How does a nanobody grip a surface that is partly greasy and partly charged? The target is a DUF910 family protein from Brevibacillus, possibly a single domain of it. Its site combines a loop with a helical face where leucine and methionine lie beside acidic side chains and an arginine, so a binder must cover the hydrocarbon without stranding the charges. Every structure and binding effect described here is predicted by computation, and none has been measured.

Target sequence: MSDRNTFHLPEFLRRFQIMIYTGDPLGDWLMIEDEIRDLLTSKVIDKEEFSLAMKEIDKRKRMYADETQ

Starting nanobody: QVQLVESGGGLVQAGGSLRLSCVVSGSISGRYLMGWYRQAPGKQRELVAAITSGGRTGYVDSVKGRFTISKDNAKKTVYLQMNSLKPEDTADYFCNLRLMGPGGEDVWGQGTQVTVSS

Backbone model:
């Protein structure tokens, strides 16, 4: 039941030293997404890595929204 | 140095619309997050919608599909278009700017009241 060769968002963020703390998780994710877009624009990452990162962020935003508290 | 001035609040019937404006005075450089927060009587202030310097937007579930945050860089203004308003949207609405980087600042406007009557 374990995934192999899956994208690991925490390791990705650490690799690029992306640390965002705005006081609200929604704001944090939006700013993180901006940093990742800058990486794509600067050609530090390619479109595949960008798409994987953005998809993983979307998943985490959905999981966060499903909590009642 | 940087100041935020909200406007556009008022009294509106349920189902109606309002557009809030937040005018930024002063110079902004670098990355920032701007947001609209609201605070109803007896409740904690909560984020409603946010927009980044790069133009990326986000919303809390309770307003998604009804509210739209946008910005006009030339006018140094951030807007919140509020459609299909409900009585539970009644609150004092605040514009916030958080500057990222050295000496980062957290700036608030004075607030603008939105009252939605049933």
């Amino acid at each position: 039941m374990s995934d192999r060769n899956t994208f690991h968002l925490p390791e990705f963020l650490r690799r690029f030293q992306i640390m965002i703390y705005t006081g609200d998780p929604l704001g944090d994710w939006l700013m993180i997404e901006d940093e990742i877009r800058d990486l794509l624009t600067s050609k530090v990452i390619d479109k595949e890595e960008f798409s994987l990162a953005m998809k993983e962020i979307d998943k985490r935003k959905r999981m966060y929204a499903d909590e009642t508290q | 140095q940087v100041q935020l001035v909200e406007s556009g609040g008022g009294l509106v019937q349920a189902g109606g619309s309002l557009r809030l404006s937040c005018v930024v005075s002063g110079s902004i450089s670098g990355r920032y997050l701007m947001g609209w927060y609201r605070q109803a009587p007896g409740k904690q202030r909560e984020l409603v919608a946010a927009i980044t310097s790069g133009g990326r937007t986000g919303y809390v579930d309770s307003v998604k599909g009804r509210f739209t945050i946008s910005k006009d860089n030339a006018k140094k203004t951030v807007y919140l278009q509020m459609n299909s308003l409900k009585p539970e949207d009644t609150a004092d609405y605040f514009c916030n700017l958080r500057l990222m980087g050295p000496g980062g600042e957290d700036v608030w406007g004075q607030g603008t009241q939105v009252t939605v009557s049933s």

Residues are numbered sequentially along each chain, not by an antibody scheme. Every swap is in the binder, and each variant is built on and compared with the best design so far, called the incumbent.

Q: In the binder's CDR2, T52 rests against target L30, M31 and D34 and hydrogen-bonds to D34, as does the backbone of G54. With T52I/G54D, is binding tightened or loosened?

A: Loosened, by the look of the prediction, and no reliable pose emerges. Isoleucine lacks threonine's hydroxyl, and aspartate puts a negative charge near target D34. Either could be responsible.

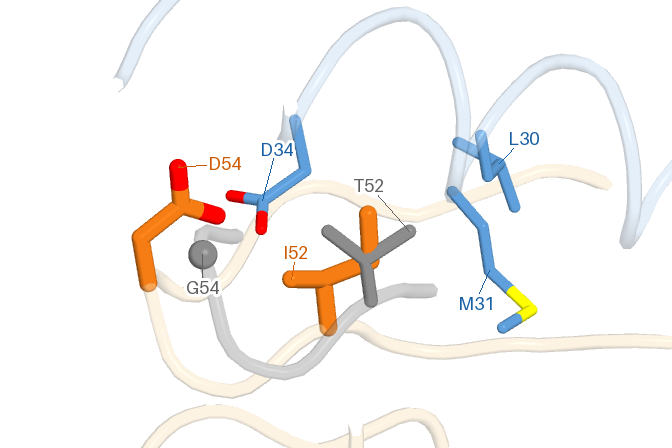
T52I/G54D beside target L30, M31 and D34, with old side chains in gray, new ones in orange and target residues in blue. In every panel, a dashed line is a polar contact in that particular model; the text counts only contacts that most of the models share.

Q: Binder S53, also in CDR2, only grazes target D34. Is binding enhanced by the S53L variant?

A: No, predicted binding is diminished, and the binder cannot be placed with confidence. A greasy side chain may be a poor neighbor for a carboxylate, though so faint an original contact explains little.

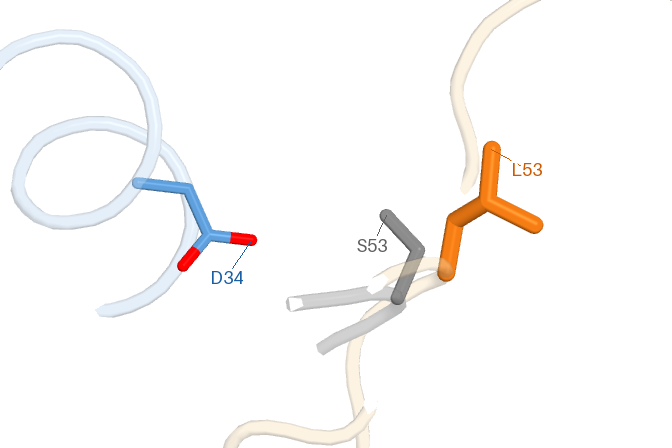
S53L next to target D34.

Q: Binder G58, just past the CDR2 turn, brushes target L26 and L30. Does G58A improve complementarity?

A: No, modelled binding worsens, with no dependable pose. Even a methyl group may crowd these leucines, or the backbone may need glycine's freedom.

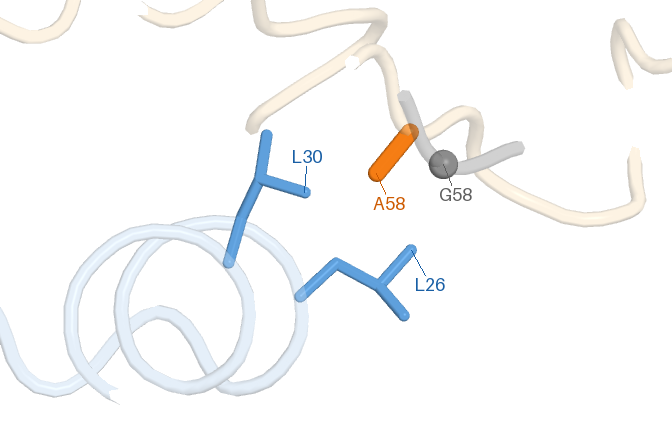
G58A with target L26 and L30.

Q: Binder R56 in CDR2 lies against target L30 and E33 and forms salt bridges with E33 and D34, while sitting close to target R37. With R56S, is binding tightened or loosened?

A: Tightened, the prediction says. S56 hydrogen-bonds to target D34 and R37, while the backbone bond from binder G54 to D34 disappears. A small hydroxyl can partner either charge, and relieving the repulsion from R37 probably outweighs the lost salt bridges. R56S becomes the incumbent.

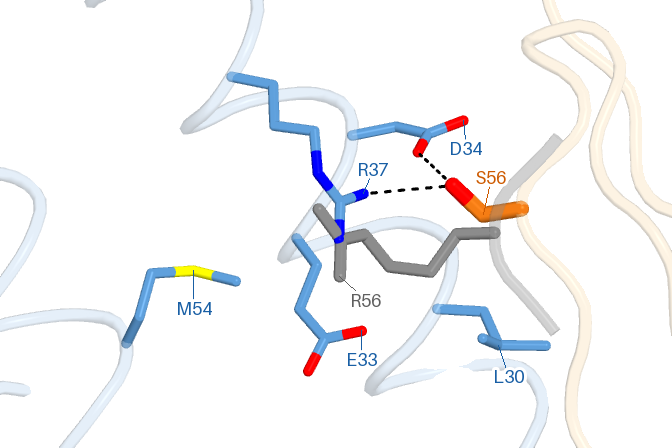
R56S among target L30, E33, D34 and R37.

Q: In the binder's CDR1, R31 leans on target E35 and pairs with the charges of E35 and D38, while L33 covers target T22, G27 and M31. Is binding enhanced by the R31Y/L33I variant?

A: No, it is predicted to be greatly diminished, and no trustworthy pose remains. Tyrosine cannot form salt bridges, and isoleucine reshapes a nonpolar contact, but this variant cannot apportion the blame.

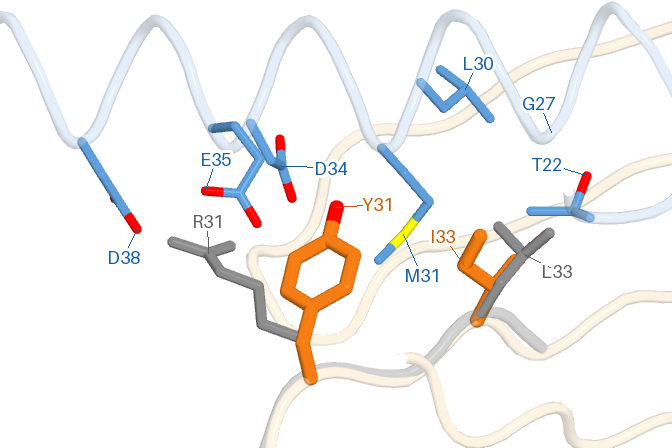
R31Y/L33I laid onto the earlier design's pose, near target T22, G27, M31, E35 and D38.

Q: Does R31P, changing only the binder arginine that pairs with target E35 and D38, improve complementarity?

A: No, computed binding worsens. P31 merely skims target M31. Binder G54 regains its backbone bond to target D34, but framework Y37 stops packing against target D24. The missing salt bridges are the likely cost, perhaps along with proline's constraint on the loop.

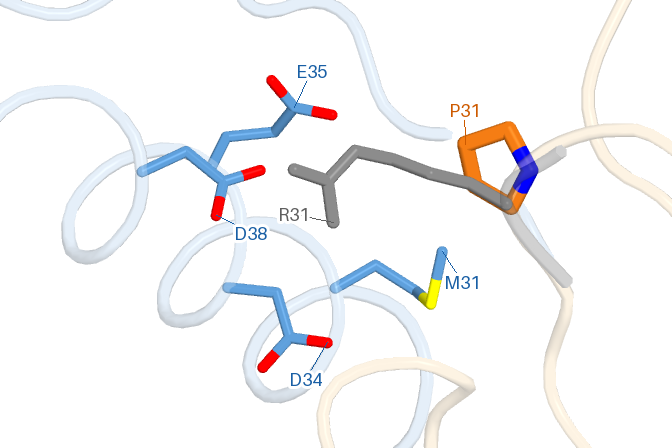
R31P with target M31, D34, E35 and D38.

Q: In the incumbent, binder G54 lightly touches target D34, and G58 does the same to target L26 and L30. With G54D/G58A, is binding tightened or loosened?

A: Much loosened, by the look of the model, which finds no convincing pose. G58A has already hurt on its own, and an acid beside D34 may add to the damage.

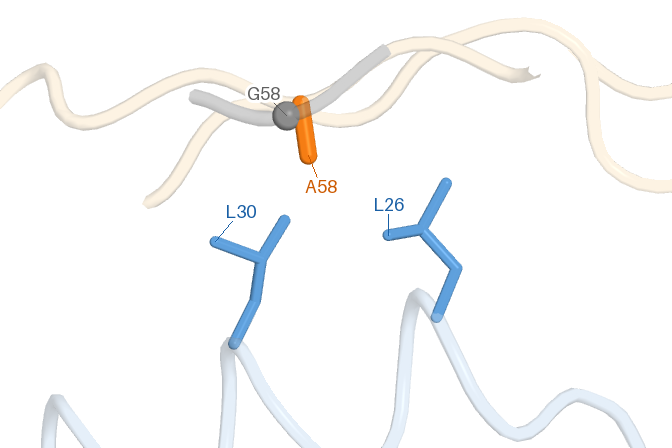
The G58A swap of this variant beside target L26 and L30.

Q: Binder Y32 in CDR1 makes only glancing contact with target M31. Is binding enhanced by the Y32W variant?

A: No, it is essentially unaltered in the prediction. W32 is just as peripheral, so the larger ring apparently finds little to cover. Binder R31 gains packing against target M31, while binder Y37 loses both its hydrogen bond and its packing with target D24. The incumbent stays.

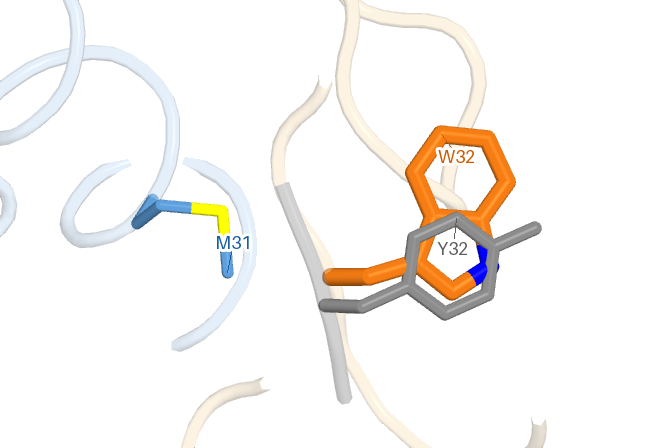
Y32W near target M31.

Q: Binder L33 sits over target T22, G27 and M31. Does L33I alone improve complementarity?

A: No, predicted binding worsens sharply, without a credible pose. Isoleucine matches leucine in size but branches closer to the backbone, which probably fits badly against the helix at G27. This swap could by itself account for the loss with R31Y/L33I.

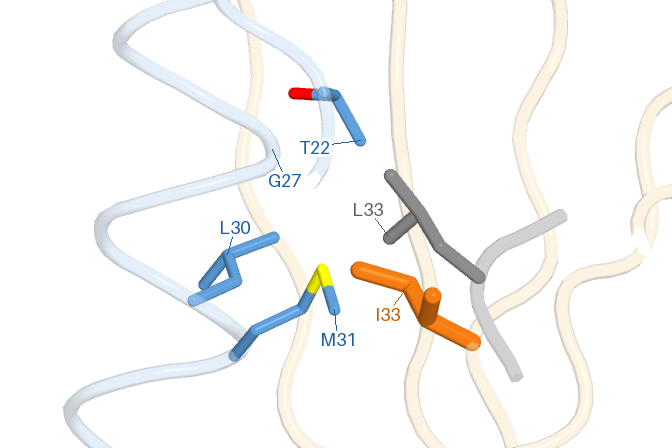
L33I facing target T22, G27, L30 and M31.

Q: Binder G54 sits at the fringe of target D34. With G54D alone, is binding tightened or loosened?

A: Greatly loosened, according to the model, and the binder's placement is uncertain. Repulsion between the new carboxylate and D34 is the natural inference, and it may have contributed to both earlier variants carrying this swap.

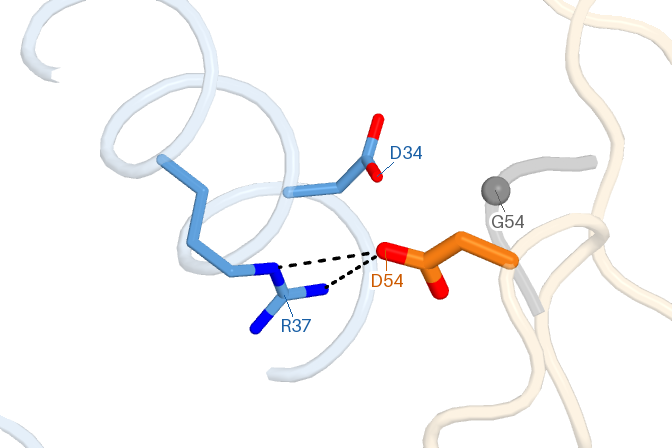
G54D with target D34 and R37.

Q: Binder Y32 and G54 just reach target M31 and D34, respectively. Is binding enhanced by the Y32V/G54S variant?

A: No, computed binding is diminished. V32 still only grazes target M31, and S54 adds a hydrogen bond to target D34. These contacts do not explain the decline, and neither swap can be singled out.

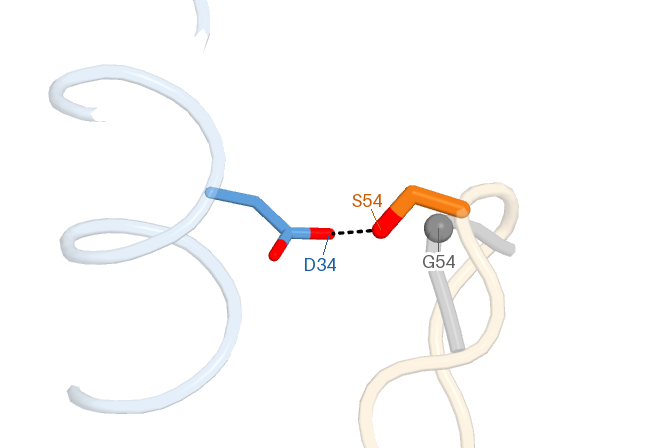
The G54S swap of this variant beside target D34.

Q: Binder R98 in CDR3 rests on target T22 and hydrogen-bonds to its backbone. Does R98Y improve complementarity?

A: Yes, predicted binding improves. Y98 lies against target Y21, T22 and M31. Binder L33 now also reaches target L30, and binder M100 reaches target E35, although binder Y37 loses its hydrogen bond and packing with target D24. A flat aromatic ring probably fills the largely uncharged space between loop and helix better than arginine does. R98Y joins R56S in the incumbent.

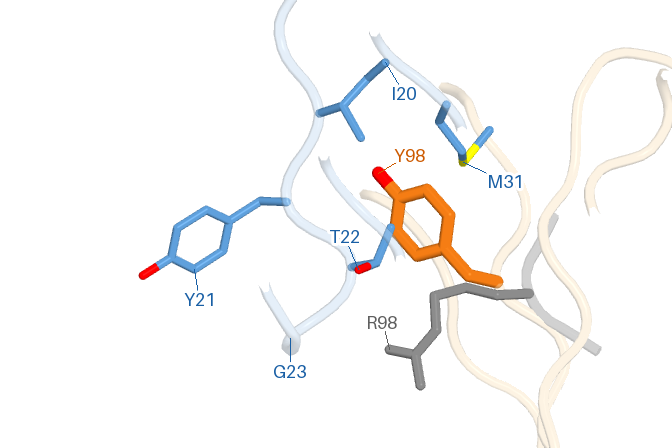
R98Y among target I20, Y21, T22, G23 and M31.

Q: Binder T52 still packs against target L30, M31 and D34 and hydrogen-bonds to D34, which G54 brushes. With T52F/G54N, is binding tightened or loosened?

A: Loosened a great deal, the prediction suggests, with no settled pose. Phenylalanine removes the hydroxyl and probably overfills a snug position, although the asparagine's share is unknown.

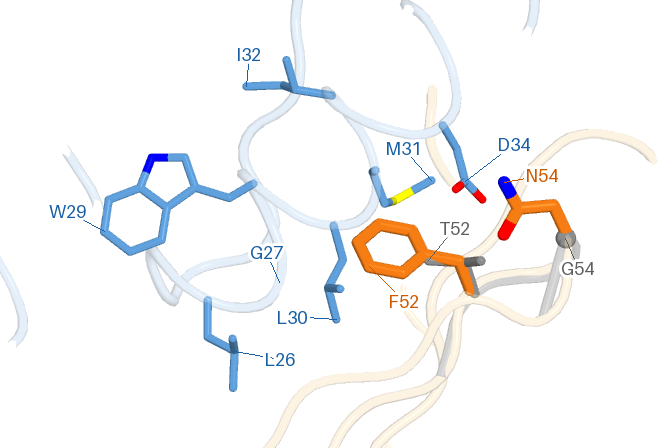
T52F/G54N laid onto the earlier design's pose, near target G27, L30, M31 and D34.

Q: Binder L33 now contacts target T22, G27, L30 and M31, while D106 in CDR3 has no steady partner on the target. Is binding enhanced by the L33M/D106N variant?

A: Yes, modelled binding is enhanced. M33 keeps target T22, G27 and M31 but gives up L30. N106 hydrogen-bonds to the backbone of target T22, and binder Y98 gains a bond to the backbone of target Y21. Unbranched methionine may adapt well to the helix, while the amide can donate a hydrogen bond and removes a negative charge facing an acidic target. Their separate contributions are unknown, and both swaps enter the incumbent.

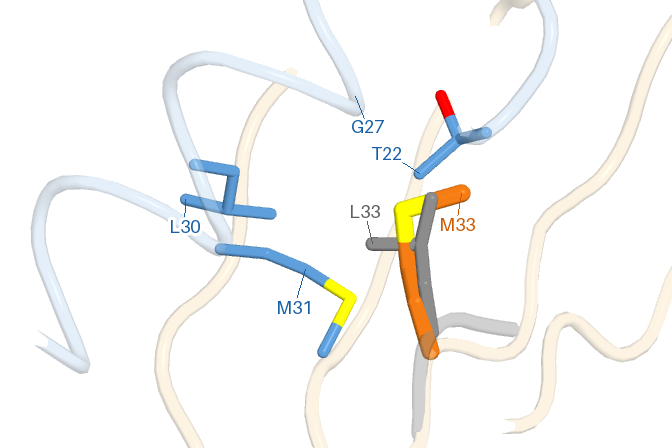
The L33M swap of this variant with target T22, G27, L30 and M31.

Q: Binder G58 now touches only target L30, and faintly. Does G58K improve complementarity?

A: No, binding is predicted to worsen greatly. K58 does pack against target L26 and L30, and binder Y98 picks up target I20, but framework L47 loses L26. Lysine may displace L47 and bring charge to a greasy patch. Since alanine also hurts here, the position seems to disfavor having a side chain.

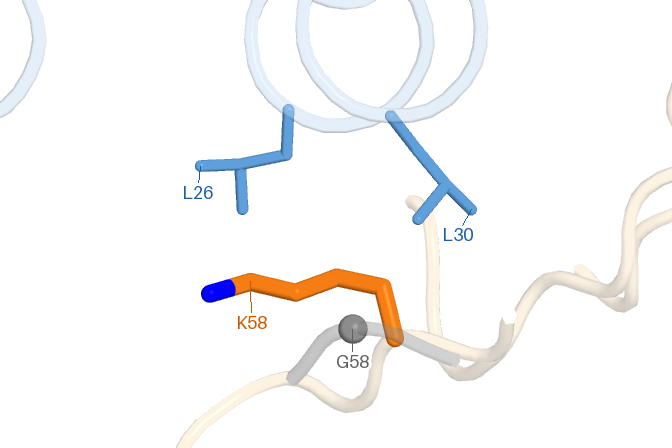
G58K against target L26 and L30.

Q: Binder T52 touches target L30 and M31 while hydrogen-bonding to D34. With T52D, is binding tightened or loosened?

A: Severely loosened, by the look of the computation, and no pose is well supported. Aspartate probably repels D34 and is costly to bury beside leucine and methionine.

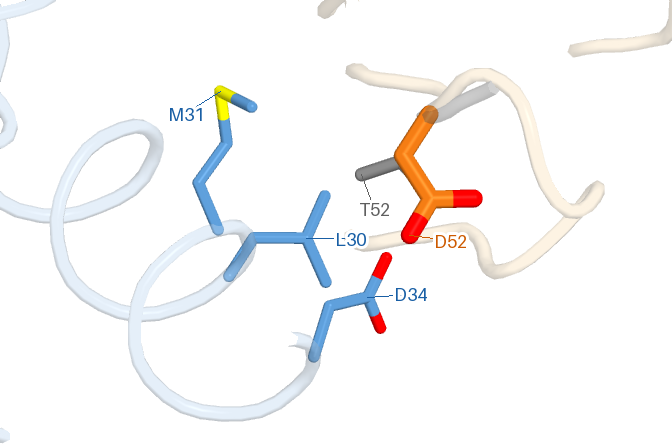
T52D laid onto the earlier design's pose, with target L30, M31 and D34.

Q: Is binding enhanced by the T52S variant, which removes just a methyl group from the binder residue set against target L30, M31 and D34?

A: No, predicted binding is greatly diminished. S52 keeps the hydrogen bond to D34 but loses the packing on all of these residues. The hydroxyl alone appears insufficient, and threonine seems to suit this spot because it supplies polar and nonpolar contact in a small volume.

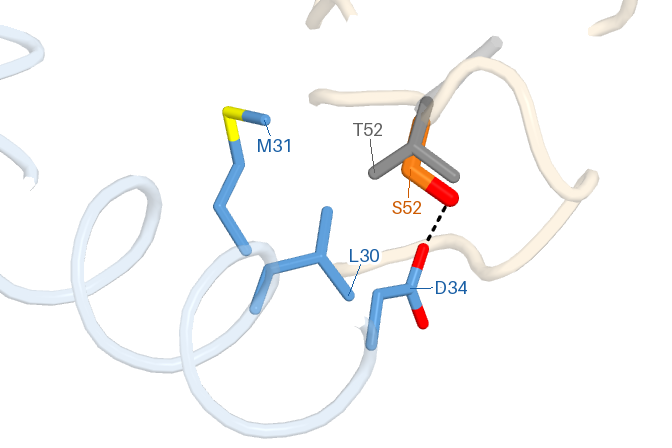
T52S with target L30, M31 and D34.

Q: Binder Y32 skims target M31, while Y98 packs against target Y21, T22 and M31 and bonds to the Y21 backbone. Does Y32V/Y98T improve complementarity?

A: No, computed binding worsens markedly, and no reliable pose is found. Threonine is probably too short to replace the ring at 98, but Y32V appears in an earlier weakened variant and may contribute too.

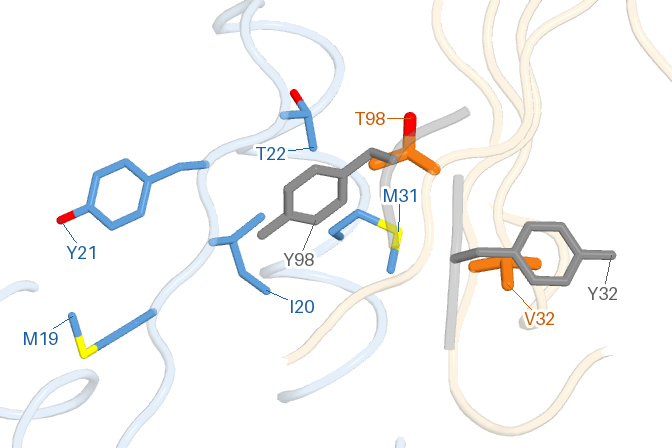
Y32V/Y98T with target M19, I20, Y21, T22 and M31.

Q: Binder G54 remains in marginal contact with target D34. With G54I, is binding tightened or loosened?

A: Seemingly neither, as predicted. I54 packs against D34 to no net benefit, and the incumbent stays. Because this much bulk is tolerated, the trouble with G54D is more likely its charge than its size.

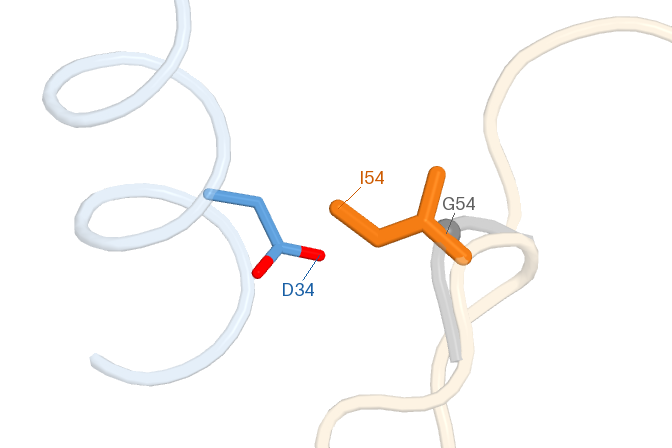
G54I beside target D34.

The best design overall carries L33M/R56S/R98Y/D106N. It is predicted to bind far better than the starting nanobody, with moderate confidence in its modelled interface.

Final sequence: QVQLVESGGGLVQAGGSLRLSCVVSGSISGRYMMGWYRQAPGKQRELVAAITSGGSTGYVDSVKGRFTISKDNAKKTVYLQMNSLKPEDTADYFCNLYLMGPGGENVWGQGTQVTVSS

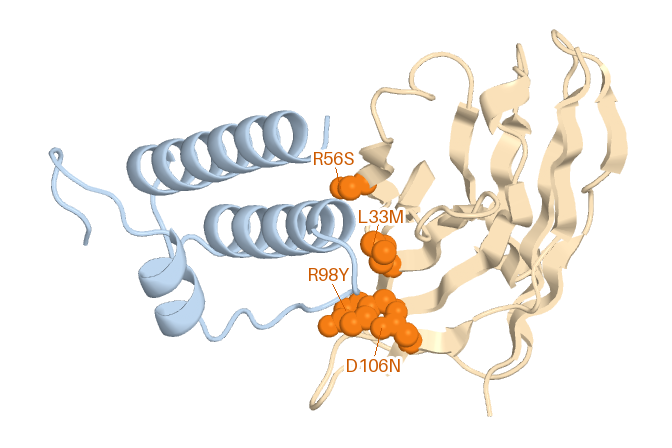
The whole final complex, with the target in pale blue, the binder in pale orange and the side chains that differ from the start as orange spheres.

On the target's helix, the predictions favor threonine at binder position 52, packing against L30 and M31 while bonding to D34. They favor a small, neutral hydroxyl at 56 between target D34 and R37, and arginine at 31 to meet target E35 and D38. Over target G27 and M31, position 33 suits methionine or leucine.

Toward the target's loop, they favor an aromatic ring at binder position 98 spanning Y21, T22 and M31, and asparagine at 106, tested only alongside M33, for the T22 backbone. Binder M100 covers target I20, M31 and E35, and framework Y37 and L47 lie against target D24, with L47 also on L26, though none of these binder residues is itself varied.

The predictions argue against acids at binder positions 52 and 54, trimming T52 to serine, isoleucine at 33, leucine at 53, proline at 31 and replacing G58. Extra bulk at 32 or 54 can be tolerated but brings no predicted gain.